User: How does this antibody Fv sit on its target, the bacterial microcompartment shell protein PduU from Salmonella typhi?

Target: MERQPTTDRMIQEYVPGKQVTLAHLIANPGKDLFKKLGLQDAVSAIGILTITPSEASIIACDIATKSGAVEIGFLDRFTGAVVLTGDVSAVEYALKQVTRTLGEMMQFTTCSITRT

Starting design: VH: QVQLVQSGAEVKKPGASVKVSCKASGYTFIYYSINWVRQATGQGLEWMGWITIYSGSTGYAQKFQGRVTMTRNTSISTAYMELSSLRSEDTAVYYCAREDFQGRDYFLDYWGQGTTVTVSS VL: QSVLTQPPSVSAAPGQKVTISCSGSSSNIGRNGVSWYQQLPGTAPKLLIYDNSSRPSGIPDRFSGSKSGTSATLGITGLQTGDEADYYCGTRNGPNRTNWVFGGGTKLTVL

A model of the two together, with the target as the first chain:
């Protein structure tokens, strides 16, 4: 049970765990979403990952691009956000490989892949 | 401060091997790849290969396949490049560089100071 | 012969502007972000520009980058004698984006 710190006397330092905090597949998104995200319209799926610590998102990009035919829509390594694009099956496979590899090889706490 | 500090200059005879070290500090070593790039006197930059630190996976330029080995020791934040069967044309400055990613692609944001390797009889 | 083509040299007087071109192909510059590196005499390369046009912290805004099709351009305005260096473009190559390729380098002389 985490205790709330009192003002300036004791700070319980949260050391961020190694986590995949979001893994999500958007199948067949609307064209407006592509435009708002600055992505090309020619893809059938968007994958979204959020990773802590944020620099570990670079590893996620490496795993994803090596797993199949996906492109990095963007990565912000300062926030840990990753956007993948590709066919539905390719993006789904890439999300699975990222979560599996981070979980098994790097001992990240992972989450289920969600879908809309 | 991100820093990459390389081992000192080497003089080798043809047929020998050289192993250059690259010690990283100021960042979390396992989250990045290290690339090795060499430069002969008065010449351009020549990419040799990369090592992905978290897994130890490597990719080598075809020219060096079979002669180069890239490794790392994560407990001391150090990457290594070993080049075997040295020839006089391997005389060059050897650099390690950290591979970073922001937005849509990779780039080499921090470089070691270079290690001069001289191959002479 | 380098995969990316740069002019071997350029020169201009202090205060002037120069541009340095980098020509590639659809498999490298056409697909991938371009980065530019400055190498001062006797030193290691230093990142100037990444992702075609972005500047890392500490690089003055008189350095600029752009990309059009399979070509990239580094611009340097307000030339200073301290800008005298070799300049390299670099990018990843091929469908897997696994290899780095560099231009042959451009020697900038400030007259």
């Amino acid at each position: 049970m985490e205790r709330q710190p009192t003002t300036d006397r004791m700070i319980q330092e949260y050391v961020p765990g190694k986590q995949v905090t979001l893994a999500h597949l958007i199948a067949n998104p609307g064209k407006d979403l592509f435009k708002k995200l600055g992505l090309q319209d020619a893809v059938s799926a968007i994958g979204i990952l959020t990773i802590t610590p944020s620099e570990a998102s670079i590893i996620a990009c490496d795993i994803a691009t090596k797993s199949g035919a996906v492109e990095i829509g963007f990565l912000d390594r300062f926030t840990g956000a990753v956007v993948l694009t590709g066919d539905v099956s390719a993006v789904e496979y890439a999300l699975k490989q990222v979560t599996r590899t981070l979980g098994e090889m790097m001992q990240f706490t992972t989450c289920s892949i969600t879908r809309t | 401060q991100v820093q990459l500090v390389q081992s000192g200059a080497e003089v080798k005879k043809p047929g020998a091997s050289v192993k250059v070290s690259c010690k990283a500090s100021g960042y979390t070593f396992i989250y990045y790849s290290i690339n090795w790039v060499r430069q002969a006197t008065g010449q351009g930059l020549e990419w040799m290969g990369w090592i992905t630190i978290y897994s130890g996976s490597t990719g080598y330029a075809q020219k060096f396949q079979g002669r180069v080995t890239m490794t790392r020791n994560t407990s001391i934040s150090t990457a290594y490049m070993e080049l075997s069967s040295l020839r006089s044309e391997d005389t060059a400055v050897y650099y390690c560089a950290r591979e970073d990613f922001q937005g849509r692609d990779y780039f080499l944001d921090y470089w070691g100071q270079g290690t001069t390797v001289t191959v002479s009889s | 012969q380098s995969v990316l083509t740069q002019p071997p040299s350029v020169s201009a007087a202090p205060g002037q502007k120069v541009t340095i071109s980098c020509s590639g192909s659809s498999s490298n510059i056409g697909r991938n972000g371009v980065s530019w590196y400055q190498q001062l005499p006797g030193t290691a390369p230093k990142l100037l520009i990444y992702d075609n046009s972005s500047r890392p912290s500490g690089i003055p805004d008189r350095f600029s980058g752009s990309k059009s099709g399979t070509s990239a351009t580094l611009g340097i305005t307000g030339l200073q004698t301290g800008d005298e260096a070799d300049y390299y473009c670099g990018t990843r190559n091929g469908p897997n984006r696994t290899n780095w390729v560099f231009g042959g380098g451009t020697k900038l002389t400030v007259l």

Expert: All structures and binding effects here are computed rather than measured, so they may be mistaken. Residues are numbered sequentially along each chain, without an antibody numbering scheme.

The heavy chain dominates. In CDR-H1 and CDR-H2, Ile30, Tyr31 and Tyr54 cover a largely hydrophobic helical surface that includes target Ile59, Ile63 and Met106. Heavy Tyr32 hydrogen-bonds to target Glu55 and Arg77. In CDR-H3, heavy Phe101 rests against target Ile58, Ile72 and Leu75, while heavy Asp100, Gln102 and Gly103 make polar contacts along target Leu75 to Arg77. Light Arg31 and Arg97 form salt bridges with target Glu71.

The best design so far serves as the template for each mutant.

User: What happens with heavy Thr28Tyr and Phe101Asp?

Expert: Predicted binding is greatly reduced, so the template stays. Heavy Thr28 only grazes target Glu55, whereas heavy Phe101 fills a hydrophobic patch. The mutant cannot be placed reliably. A carboxylate among those nonpolar side chains is a likely cause, though the two substitutions are not separated.

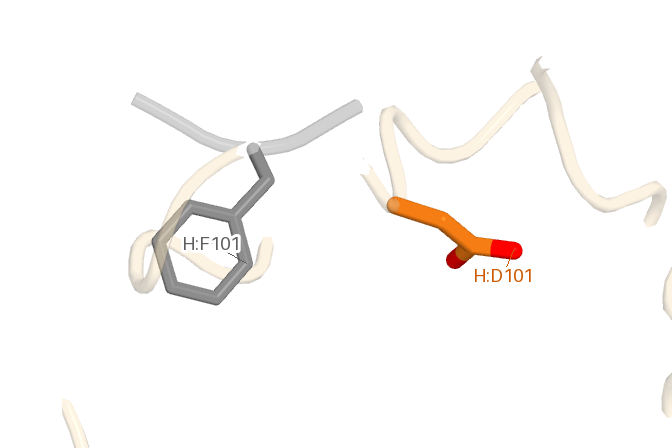
Heavy Phe101Asp with the old binder laid onto the new pose, old side chain gray and new orange; target residues, blue in close-ups, are too distant to appear here. Here and below, any dashes link polar atoms that lie close in one sampled model; the text follows the consensus of the predictions, so the two can differ.

User: What about light Thr98Lys?

Expert: It is predicted to be neutral and is not kept. This CDR-L3 threonine has no consistent target contact, and lysine merely brushes target Lys66. Heavy Phe101 loses its contact with target Ile58 at no evident cost.

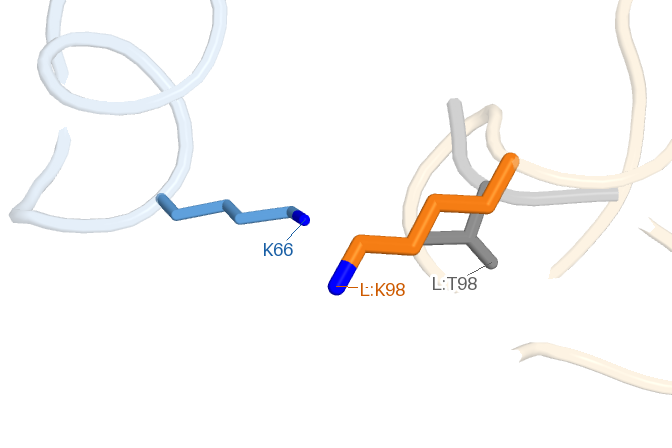
Light Thr98Lys beside target Lys66.

User: And heavy Ser55Asp with Phe101Leu?

Expert: This mutant scores far below the template and is dropped. Heavy Ser55, in CDR-H2, hardly reaches target Met105 beforehand, and the mutant has no dependable pose from which to read new contacts. Leucine is hydrophobic but may not replace the broad ring of heavy Phe101. The aspartate could also contribute.

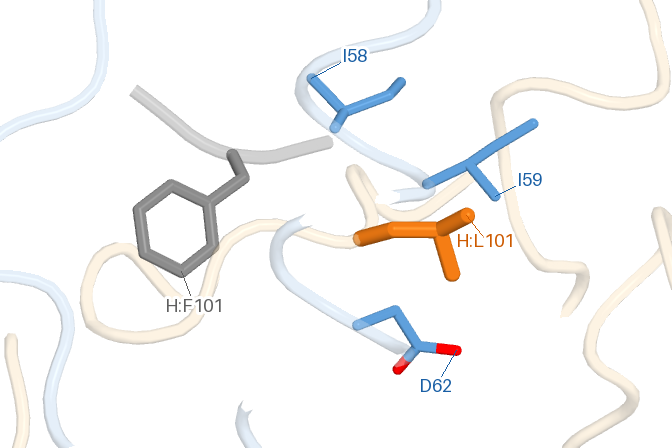
Heavy Phe101Leu, with the old binder laid onto the new pose, near target Ile58, Ile59 and Asp62.

User: How do heavy Ile30Thr and Asp100Ser fare?

Expert: Predicted binding is improved, and this mutant becomes the template. Heavy Thr30 gives up most of isoleucine's packing against target Met106, and heavy Ser100 replaces a salt bridge to target Arg77 with a hydrogen bond.

Nearby, heavy Thr28 gains a hydrogen bond to target Glu55, and heavy Tyr31 gains a backbone hydrogen bond with target Ile59 and contact with Phe108. Heavy Tyr54 loses its bond to target Asp62, and heavy Phe101 leaves target Ile58. A better-seated CDR-H1 may outweigh these losses, but neither substitution can be credited alone.

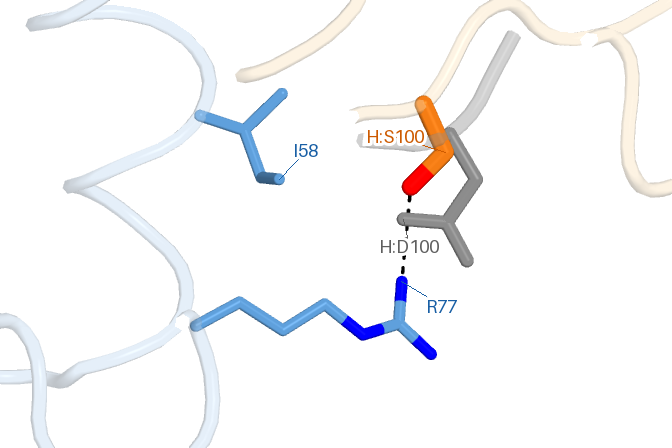
Heavy Asp100Ser with target Ile58 and Arg77.

User: What do heavy Thr28Asn and Tyr54Gln do?

Expert: They leave predicted binding essentially unchanged, and the template stands. Heavy Asn28 loses threonine's hydrogen bonds to target Glu55. Heavy Gln54 still lies against target Ile59 and Met106 but no longer reaches Ile63 or Thr101. Heavy Tyr31 and Ser100 also lose contacts, while heavy Gln102 gains a bond to the backbone of target Leu75. The contacts do not explain why the losses cost so little.

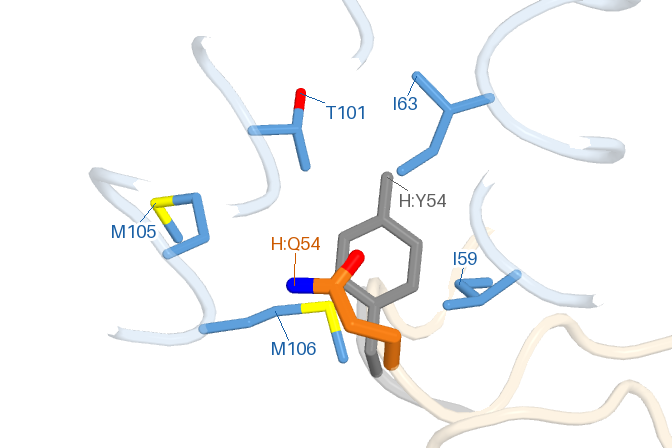
Heavy Tyr54Gln among target Ile59, Ile63, Thr101, Met105 and Met106.

User: And heavy Thr28His alone?

Expert: It is predicted to be harmless but is not adopted. Like threonine, histidine hydrogen-bonds to target Glu55, and it also leans against that residue. This position seems to tolerate several polar side chains.

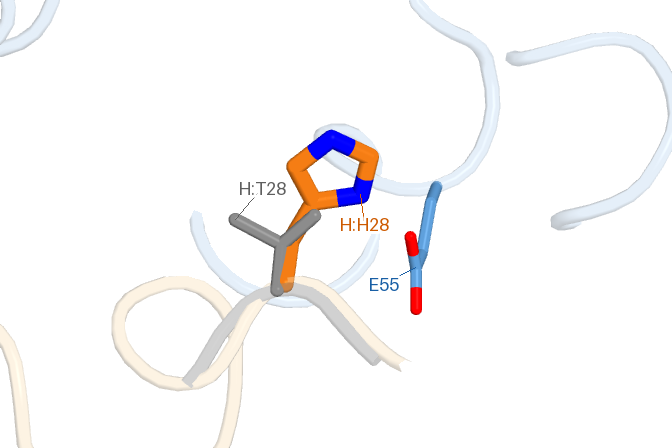
Heavy Thr28His next to target Glu55.

User: What about heavy Glu99Leu with Ser100Asp?

Expert: The pair scores about level with the template, which is retained. Heavy Glu99 skims target Ile58, and leucine makes no lasting contact. Heavy Asp100 restores the salt bridge to target Arg77. Heavy Tyr106 gains contacts with target Cys61 and Thr65, and heavy Tyr54 trades packing against target Ile63 for a bond to Asp62. Meanwhile, heavy Tyr31 loses its backbone bond to target Ile59 and its contact with Phe108. These shifts may roughly cancel.

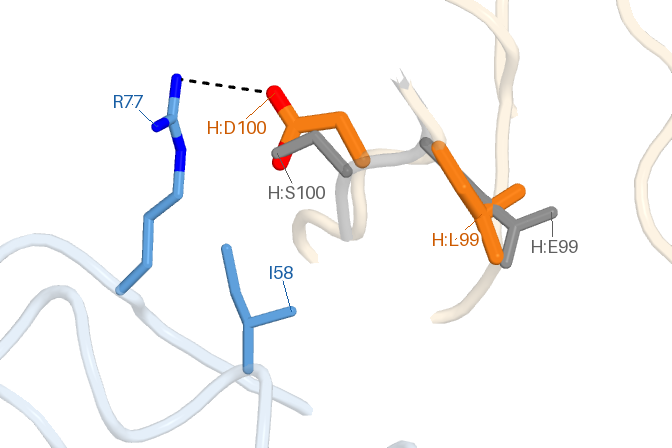
Heavy Ser100Asp and Glu99Leu with target Ile58 and Arg77.

User: How does heavy Gln102Trp do?

Expert: It is predicted to be strongly deleterious and is discarded. Glutamine hydrogen-bonds to target Asp76 and the backbone of Arg77 while resting against Phe78. Tryptophan lies along target Leu75, Asp76 and Arg77 without those bonds, and CDR-H1 loses contacts with target Glu55 and Ile59. Added bulk apparently cannot replace an amide that both donates and accepts hydrogen bonds.

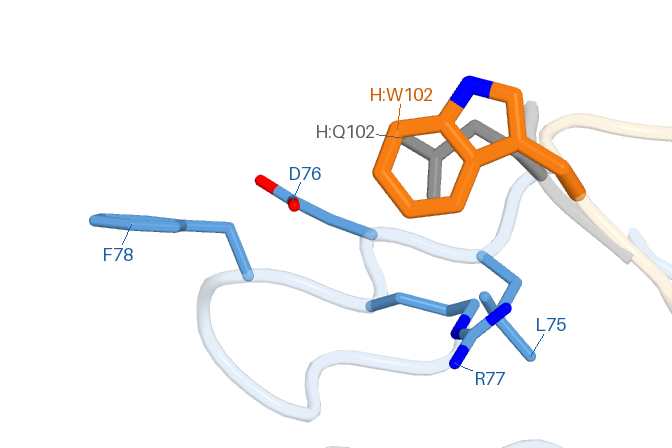
Heavy Gln102Trp alongside target Leu75, Asp76, Arg77 and Phe78.

User: What follows from heavy Ser55Asp with light Ser54Thr?

Expert: Together they are expected to help, and both enter the template. Heavy Ser55 has no stable contact beforehand, but aspartate forms a salt bridge with target Lys66, which also gains a hydrogen bond from heavy Ser57. Heavy Thr28 and Tyr31 lose some contacts.

Light position 54, in CDR-L2, makes no consistent contact either way, so the charge pairing is the likelier source of the gain, though it is not isolated. This also points to heavy Phe101Leu as the problem in the earlier mutant containing Ser55Asp.

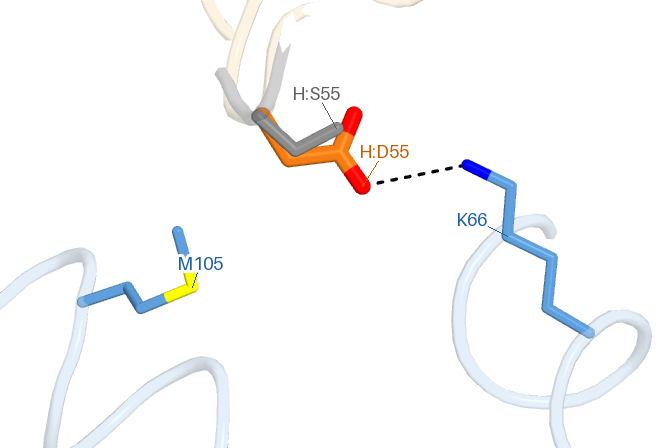
Heavy Ser55Asp with target Lys66 and Met105.

User: And heavy Phe101Lys with Gln102His?

Expert: Predicted binding is sharply reduced, and neither is kept. In the template, heavy Phe101 sits against target Cys61, Ile72 and Leu75, and heavy Gln102 bonds to target Asp76 and Arg77. The mutant's placement is uncertain. A charged side chain probably suits the hydrophobic patch poorly, though histidine may share the blame.

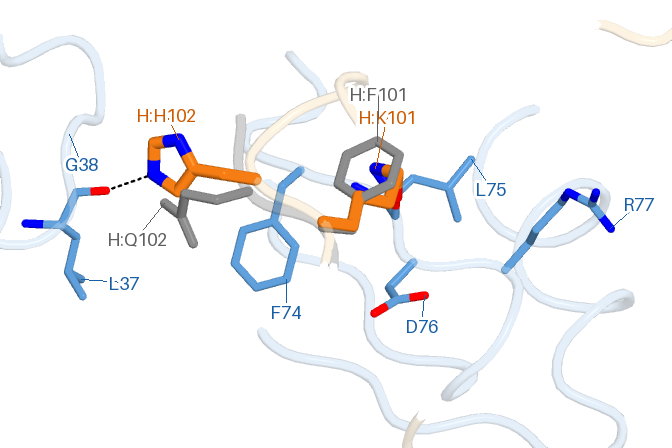
Heavy Phe101Lys and Gln102His, with the old binder laid onto the new pose, near target Leu37, Gly38 and Phe74 through Arg77.

User: What about heavy Tyr31Phe and Ser100Glu?

Expert: They are expected to hurt badly, so the template is unchanged. Heavy Tyr31 contacts target Glu55, Ala56 and Met106, and heavy Ser100 bonds to target Arg77, but no trustworthy pose emerges after substitution. Since serine and aspartate both fit heavy position 100, glutamate may be too long. Losing the tyrosine hydroxyl could matter as well.

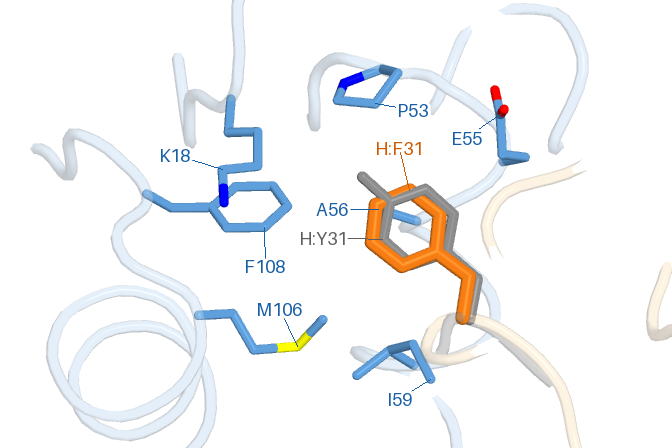
Heavy Tyr31Phe amid target Lys18, Pro53, Glu55, Ala56, Ile59, Met106 and Phe108.

User: How do heavy Tyr32Lys and Arg104Asn compare?

Expert: They score far below the template and are set aside. Heavy Tyr32 bonds to target Glu55 and packs against Ile58, while heavy Arg104 only skirts target Gly38, Gln40 and Gly73. The new contacts cannot be modelled confidently. Although lysine could in principle pair with glutamate, losing the aromatic ring may be costly, and an effect of Arg104Asn cannot be excluded.

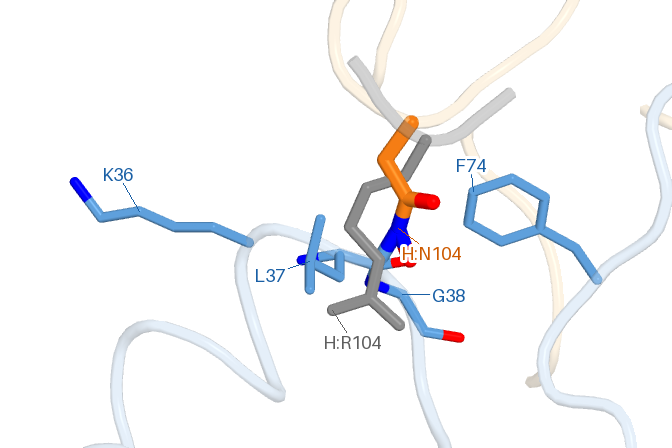
Heavy Arg104Asn, with the old binder laid onto the new pose, near target Lys36, Leu37, Gly38 and Phe74.

User: What happens with heavy Asp55Tyr and Gln102His?

Expert: The combination is predicted to be very harmful and is not carried forward. Heavy Tyr55 touches target Ile63 and bonds to Thr101, but target Lys66 loses both its salt bridge and its bond from heavy Ser57. Heavy His102 keeps the bond to the backbone of target Arg77 but loses the one to Asp76. New packing by heavy Trp50 and Thr52 apparently cannot offset these polar losses, and either substitution could be responsible.

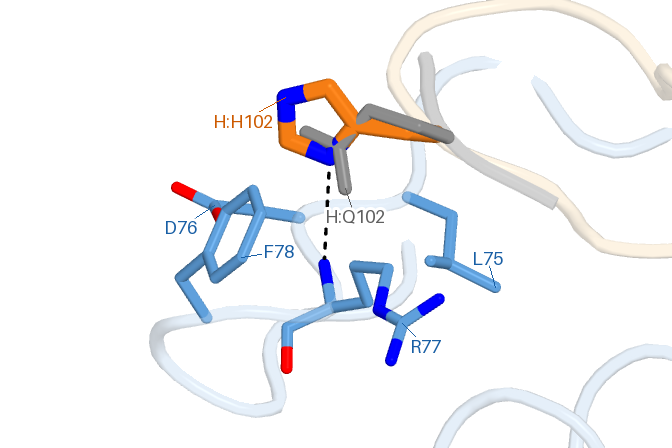
Heavy Gln102His beside target Leu75, Asp76, Arg77 and Phe78.

User: And heavy Thr30Leu?

Expert: It is predicted to be beneficial and joins the template. Threonine scarcely reaches target Ile59 and Met106, whereas leucine settles against Met106. Heavy Tyr31 gives up its contact with that methionine, and heavy Gln102 gains a hydrogen bond to target Arg77. The gain belongs to this single substitution, plausibly because a longer nonpolar side chain suits methionine.

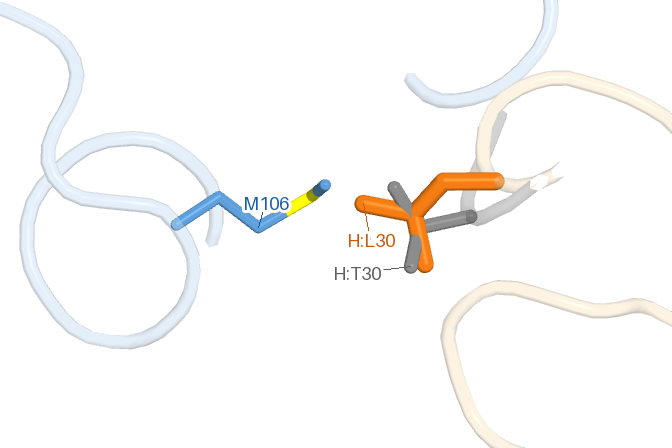
Heavy Thr30Leu next to target Met106.

User: Which design is best overall?

Expert: It is the current template: VH: QVQLVQSGAEVKKPGASVKVSCKASGYTFLYYSINWVRQATGQGLEWMGWITIYDGSTGYAQKFQGRVTMTRNTSISTAYMELSSLRSEDTAVYYCARESFQGRDYFLDYWGQGTTVTVSS VL: QSVLTQPPSVSAAPGQKVTISCSGSSSNIGRNGVSWYQQLPGTAPKLLIYDNSTRPSGIPDRFSGSKSGTSATLGITGLQTGDEADYYCGTRNGPNRTNWVFGGGTKLTVL

Relative to the start, it carries heavy Ile30Leu, Ser55Asp and Asp100Ser, plus light Ser54Thr. Its predicted binding is greatly improved, and its interface is modelled with confidence.

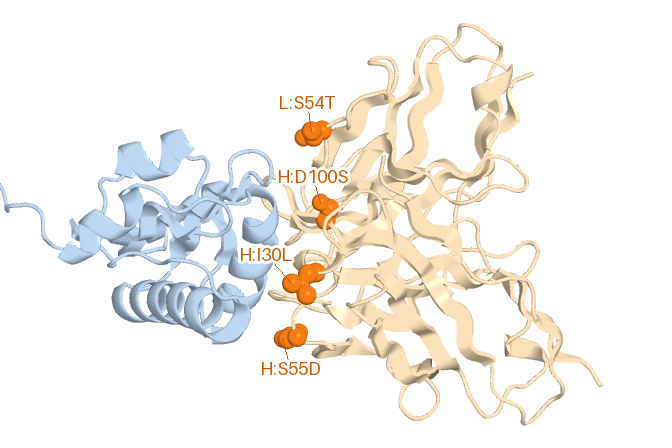
The whole final complex, target pale blue and binder pale orange, with side chains that differ from the start as orange spheres.

User: What does this target want from a binder?

Expert: The predictions favor hydrophobic packing bordered by well-matched polar contacts, mostly from the heavy chain. In CDR-H3, that means heavy Phe101 against target Cys61, Ile72 and Leu75, heavy Gln102 bonding to target Asp76 and Arg77, and a short polar residue at heavy position 100. Heavy Gly103 adds a backbone bond to target Leu75.

On the helical surface, they favor heavy Leu30 against target Met106, tyrosines at heavy positions 31 and 32 around target Glu55, and heavy Asp55 with Ser57 engaging target Lys66. Heavy positions 28, 54 and 99 and light position 98 appear more tolerant.

They argue most directly against tryptophan at heavy position 102. Paired substitutions also suggest avoiding charge or leucine at heavy 101, histidine at 102, glutamate at 100, replacement of heavy Tyr31 or Tyr32, and loss of the salt bridge to target Lys66.